# Side-chain swaps in a minibinder against a thioredoxin domain-containing protein

The target is a thioredoxin domain-containing protein from Actinomycetes.

Target sequence: MRNVSFTRRAALALPLGIVGLAGCASTDTSARYDTGYVEGSGVSTEIAVDKRGDAYDFSGETFSGETFTLSEKRGAPVVLNVWYASCAPCRKEAPDLVKLHDTYASKGVTFVGVNVRDEAGPAQAFEQKFSIPYPSIPDRDGTIMYALRGQVSPNAVPSTLVFDAKGRVAARISGLADPSILGAMIDRVLSE

Starting binder sequence: GSEEELEELDKKMAERLLENPPEGLDPEEFKALYEKYKDFKDGELDYKKFVKGYFKLYYKQAQ

The predicted pose of the binder on its target:
Amino acid sequence: MRNVSFTRRAALALPLGIVGLAGCASTDTSARYDTGYVEGSGVSTEIAVDKRGDAYDFSGETFSGETFTLSEKRGAPVVLNVWYASCAPCRKEAPDLVKLHDTYASKGVTFVGVNVRDEAGPAQAFEQKFSIPYPSIPDRDGTIMYALRGQVSPNAVPSTLVFDAKGRVAARISGLADPSILGAMIDRVLSE
Amino acid sequence: GSEEELEELDKKMAERLLENPPEGLDPEEFKALYEKYKDFKDGELDYKKFVKGYFKLYYKQAQ
Repeated sequence: MRNVSFTRRAALALPLGIVGLAGCASTDTSARYDTGYVEGSGVSTEIAVDKRGDAYDFSGETFSGETFTLSEKRGAPVVLNVWYASCAPCRKEAPDLVKLHDTYASKGVTFVGVNVRDEAGPAQAFEQKFSIPYPSIPDRDGTIMYALRGQVSPNAVPSTLVFDAKGRVAARISGLADPSILGAMIDRVLSE
Repeated sequence: GSEEELEELDKKMAERLLENPPEGLDPEEFKALYEKYKDFKDGELDYKKFVKGYFKLYYKQAQ
């Protein structure tokens, strides 16, 4: 529908400006996939094996210059964390993600970050500050986030996805990752 | 299969973005994005390129 009231509805929505009721969360969850910010049924979602969609793939160069390719990790779960350095809840969860990595890497689980805003300097400073033991891929052009559309939203940061051994999204957390919830998600996928 | 599902997702996402443009985007750049892709095949919006462009624009402006 090319005549979707883009110009009129966009204009009308904008006049509500700062004095309007545009809440930080309300605006964007009209499509529960494109807002992600506490939209819909809650912070965490687990997807039963028979309800998982097709496998995902993406590839990118990490800040350290290595290539990460999701499809090369088939056979074991992958935990993907969407973040940027000035994100306060990203900083809050970082120590817990490090501990989870320390627990699950020896069990074959790969962790990878997707950094959605930073140049290498600020991103690597964050990684050094929190002793992040896994690589991150810069995604300032949104290519990886677009590949993950429907599972995460651009404005839902942090977000964490758990991919199963076949590369399908098995679980996601929108917002701050509770380590006991994420750990339980990883445990379930490992036992499959 | 999944290509058809992704095309429908792109269409739904584009429609929702146009109905409720995100407040964090520069309205002129968002409009320019729409104008760039609006007259695709038979006057329909190129939903895939519009949504992909939205992700790029969103992160550019979130710096």

All structures and changes in binding described here come from computation rather than experiment.

## 1. What happens when binder tyrosine 54 becomes valine?

Result: Predicted affinity falls. Tyr54 rests against the target's Pro154, whereas valine keeps no steady target contact, and the binder shifts. Aromatic rings pack well against proline, and valine is probably too short to reach it.

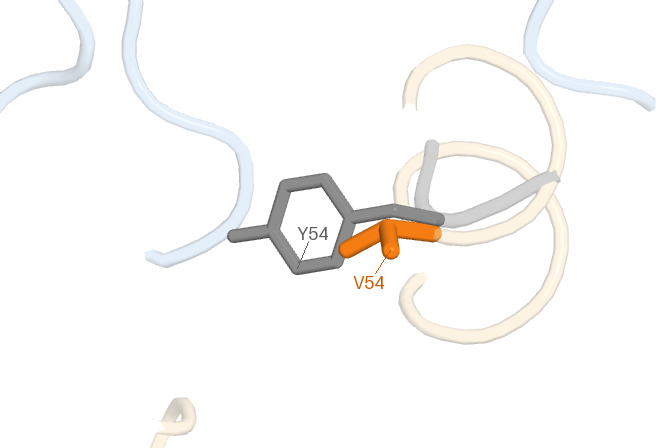
Tyrosine 54 to valine, with the old side chain gray and the new one orange; target residues, blue in other close-ups, are too distant to be drawn. Only one of the repeated predictions is pictured each time, with dashes for its possible hydrogen bonds; the description keeps to bonds found in a majority of the models.

## 2. How does swapping glutamate 23 to tryptophan affect the binder?

Result: The modelled interaction gets weaker. Neither residue at this loop position holds a target contact. The pose shifts and the binder's Glu15 meets the target's Arg9, but the contacts do not explain the loss.

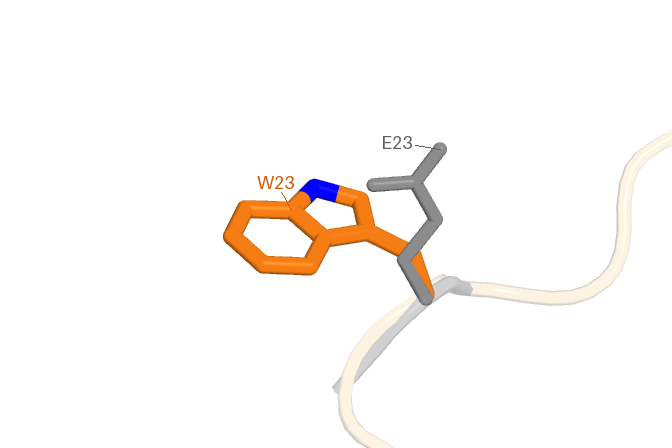
Glutamate 23 to tryptophan, with no target residue near enough to show.

## 3. What does changing tyrosine 47 to leucine do?

Result: Computed binding goes down. This position in the binder's third helix has no lasting target contact with either side chain. The pose moves, so the ring may help support the binder's own shape.

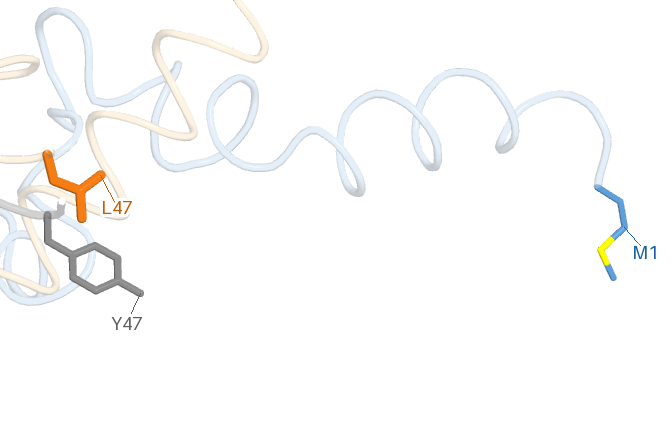
Tyrosine 47 to leucine, shown with the target's Met1.

## 4. What if binder lysine 48 becomes valine?

Result: Predicted affinity drops. Both residues only graze the target's Tyr146, so the contacts offer little explanation. Valine branches close to the backbone and may suit the third helix less well than lysine.

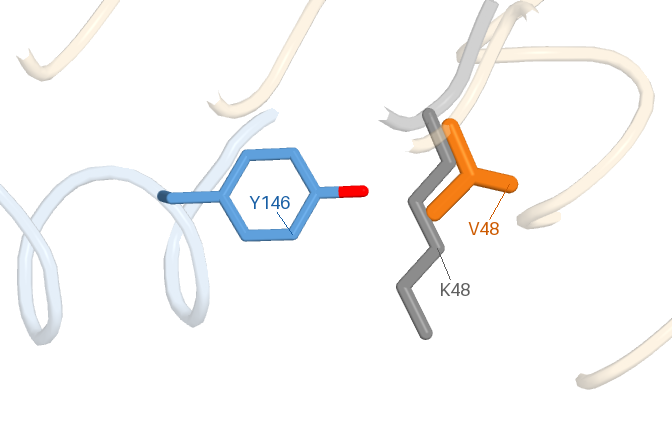
Lysine 48 to valine beside the target's Tyr146.

## 5. How does the binder respond to swapping tyrosine 58 to phenylalanine?

Result: The modelled interaction gets stronger, and this variant becomes the best design so far. Both rings reach from the third helix to the target's loop residues Pro154 and Asn155. The swap removes only a hydroxyl, which makes no hydrogen bond to the target and may be costly to shield from water.

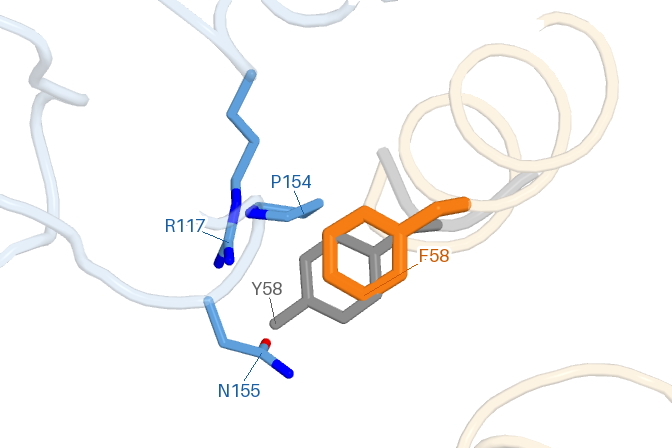
Tyrosine 58 to phenylalanine, with target residues Arg117, Pro154 and Asn155.

## 6. What follows from changing aspartate 10 to glutamate?

Result: Predicted affinity falls sharply. Asp10, in the binder's first helix, forms a hydrogen bond with the target's Tyr146 and a salt bridge with its Arg149. Glutamate keeps both and adds packing against Arg149, so lost contacts are not the explanation. Accommodating the extra carbon may push the binder into a poorer position.

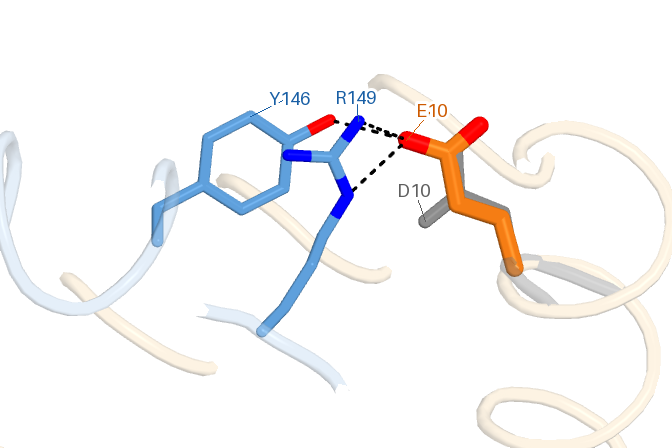
Aspartate 10 to glutamate, with the target's Tyr146 and Arg149.

## 7. How does lysine 56 to arginine compare?

Result: Computed binding stays about level, and the binder keeps Lys56. Either side chain only brushes the target's Asp141 from the third helix. The swap preserves the positive charge at a marginal contact, which probably explains the small effect.

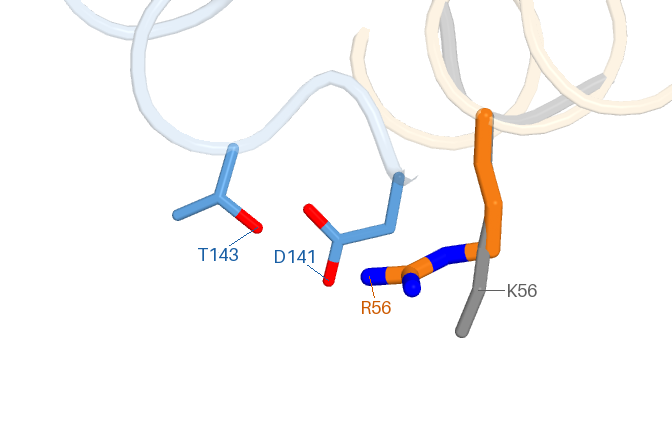
Lysine 56 to arginine near the target's Asp141 and Thr143.

## 8. What happens when binder lysine 48 becomes tryptophan?

Result: The modelled interaction gets much weaker. Lysine's faint contact with the target's Tyr146 gives way to a hydrogen bond from the Trp48 backbone, but the binder adopts a different pose. Since valine also loses here, the position may prefer a flexible, charged side chain to a hydrophobic one.

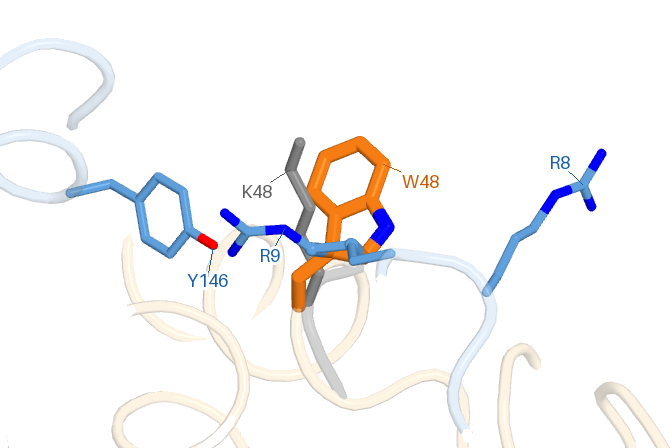
Lysine 48 to tryptophan, with target residues Arg8, Arg9 and Tyr146.

## 9. What does swapping phenylalanine 55 to tyrosine do?

Result: Predicted affinity rises, and Tyr55 joins Phe58 in the best design so far. Either ring, on the third helix, nestles among the target's Met145, Tyr146, Arg149 and Pro154. With tyrosine the pose shifts, and the backbone of binder Lys48 gains a hydrogen bond to target Tyr146. That bond may contribute, and the hydroxyl may suit these partly polar surroundings.

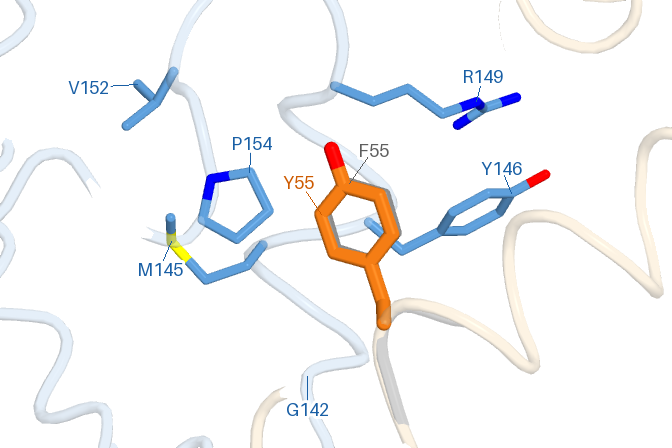
Phenylalanine 55 to tyrosine among target residues including Met145, Tyr146, Arg149 and Pro154.

## 10. What if binder leucine 6 becomes tyrosine?

Result: The modelled interaction is essentially unchanged, so Leu6 stays. From the first helix, leucine lightly touches the target's Arg149, and tyrosine also skims its Tyr56. The backbone hydrogen bond from binder Lys48 disappears, suggesting that this bond is not decisive alone.

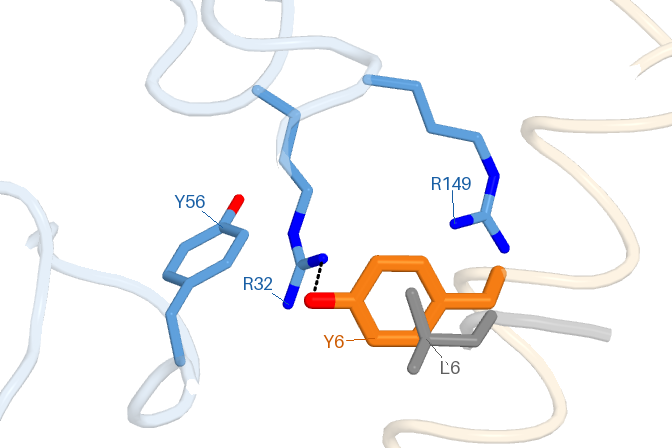
Leucine 6 to tyrosine, with the target's Arg32, Tyr56 and Arg149.

## 11. How does lysine 52 to isoleucine fare?

Result: Computed binding goes down steeply. Both residues lie against the target's Tyr146, but the binder shifts and loses its Lys48 backbone hydrogen bond. Variant 10 tolerates that loss, so more is probably involved. Lysine's flexible chain may fit the ring better, and its charge may complement the target's nearby Asp141.

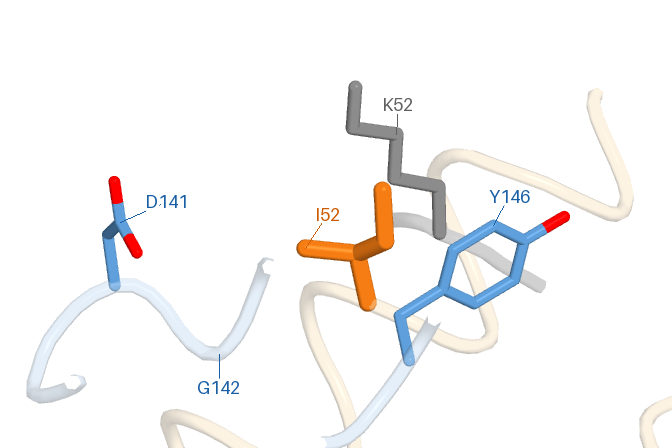
Lysine 52 to isoleucine, with target residues Asp141, Gly142 and Tyr146.

## 12. What comes of changing tyrosine 55 to threonine?

Result: Predicted affinity falls a long way. The binder's Tyr55 contacts the target's Met145, Tyr146, Arg149 and Pro154, while the threonine variant cannot be placed reliably on the target. A small, branched side chain probably cannot fill the space that either aromatic ring occupies.

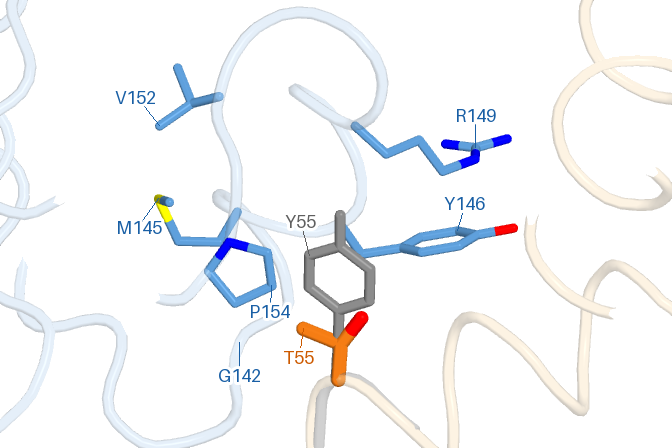
Tyrosine 55 to threonine, laid onto the earlier pose, with target residues including Met145, Tyr146, Arg149 and Pro154.

## 13. What is the effect of swapping tyrosine 59 to phenylalanine?

Result: Computed binding holds roughly steady, and the binder retains Tyr59. Phenylalanine preserves the packing against the target's Val116, Gly142, Met145 and Pro154 but loses the hydrogen bond to the Pro154 backbone. The ring therefore seems to supply most of this position's value.

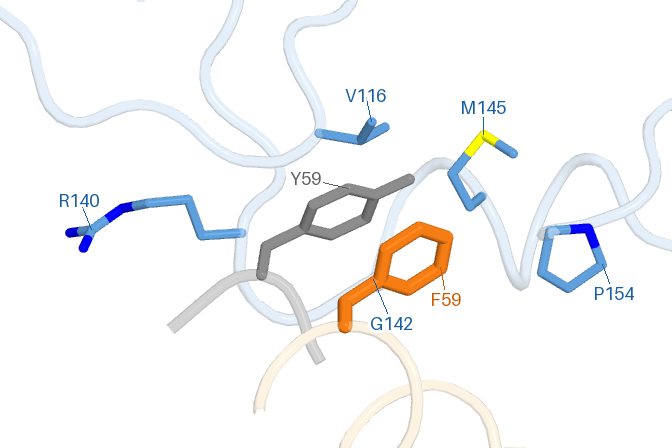
Tyrosine 59 to phenylalanine, with target residues including Val116, Gly142, Met145 and Pro154.

## 14. What happens when binder alanine 62 becomes tyrosine?

Result: Computed binding goes up, and Tyr62 is carried forward. At the end of the third helix, alanine hardly reaches the target's Arg117, whereas tyrosine lies against it. An aromatic ring offers arginine a broad surface, a plausible source of the gain.

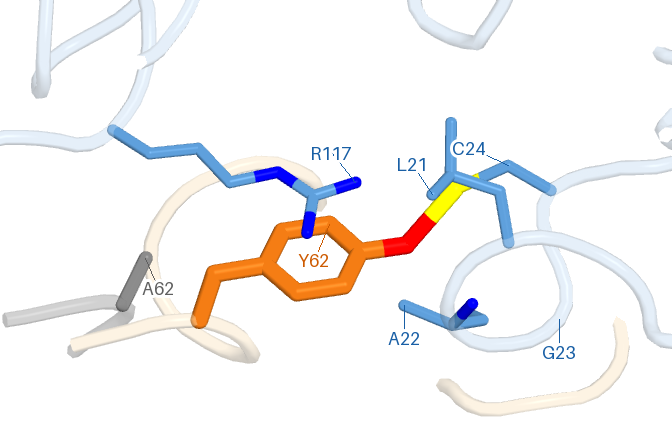
Alanine 62 to tyrosine, with the target's Arg117 and Leu21 through Cys24.

## 15. What does changing tyrosine 62 to asparagine do?

Result: The modelled interaction weakens. Ring packing against the target's Arg117 is replaced by a hydrogen bond from the Asn62 backbone, and binder Tyr59 loses its bond to target Pro154. That bond appears dispensable in variant 13, so the missing ring is the likelier cause.

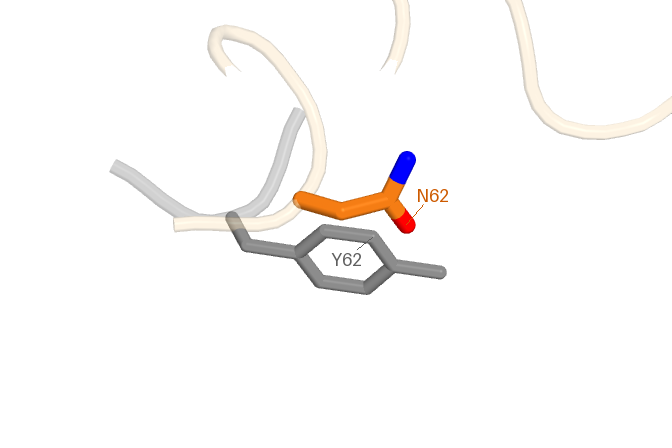
Tyrosine 62 to asparagine, with no target residue close enough to appear.

## The best design overall

Variant 14 is the best overall, combining tyrosine 58 to phenylalanine, phenylalanine 55 to tyrosine and alanine 62 to tyrosine. Its predicted binding is far stronger than that of the starting design, and its interface is modelled with confidence.

Final binder sequence: GSEEELEELDKKMAERLLENPPEGLDPEEFKALYEKYKDFKDGELDYKKFVKGYYKLFYKQYQ

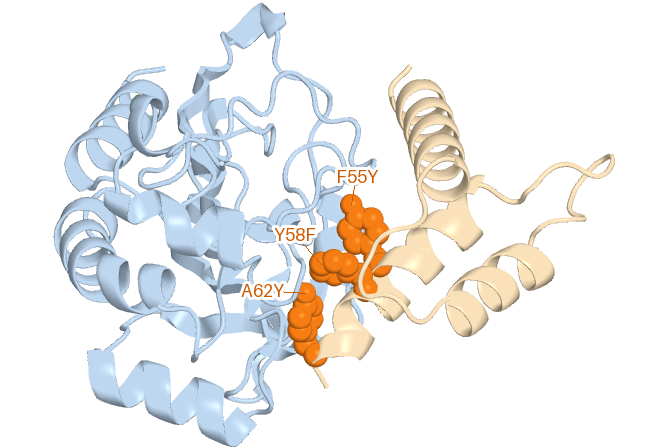
The final complex, with the target pale blue, the binder pale orange and the side chains that differ from the start as orange spheres.

## What this target wants from a binder

The predictions favor an aromatic face on the binder's third helix. Position 55 does best with tyrosine, set among the target's Met145, Tyr146, Arg149 and Pro154. Binder position 58 prefers phenylalanine to tyrosine, 59 accepts either, and 62 benefits from tyrosine against the target's Arg117.

Around the target's Tyr146 and Arg149, they favor aspartate at binder position 10 and lysines at 48 and 52. Binder positions 6 and 56 tolerate the swaps tried.

The predictions argue against lengthening the binder's Asp10, putting hydrophobic residues at 48 or 52, or replacing the rings at 54, 55 and 62 with small side chains. They also favor keeping its Glu23 and Tyr47, although neither steadily touches the target.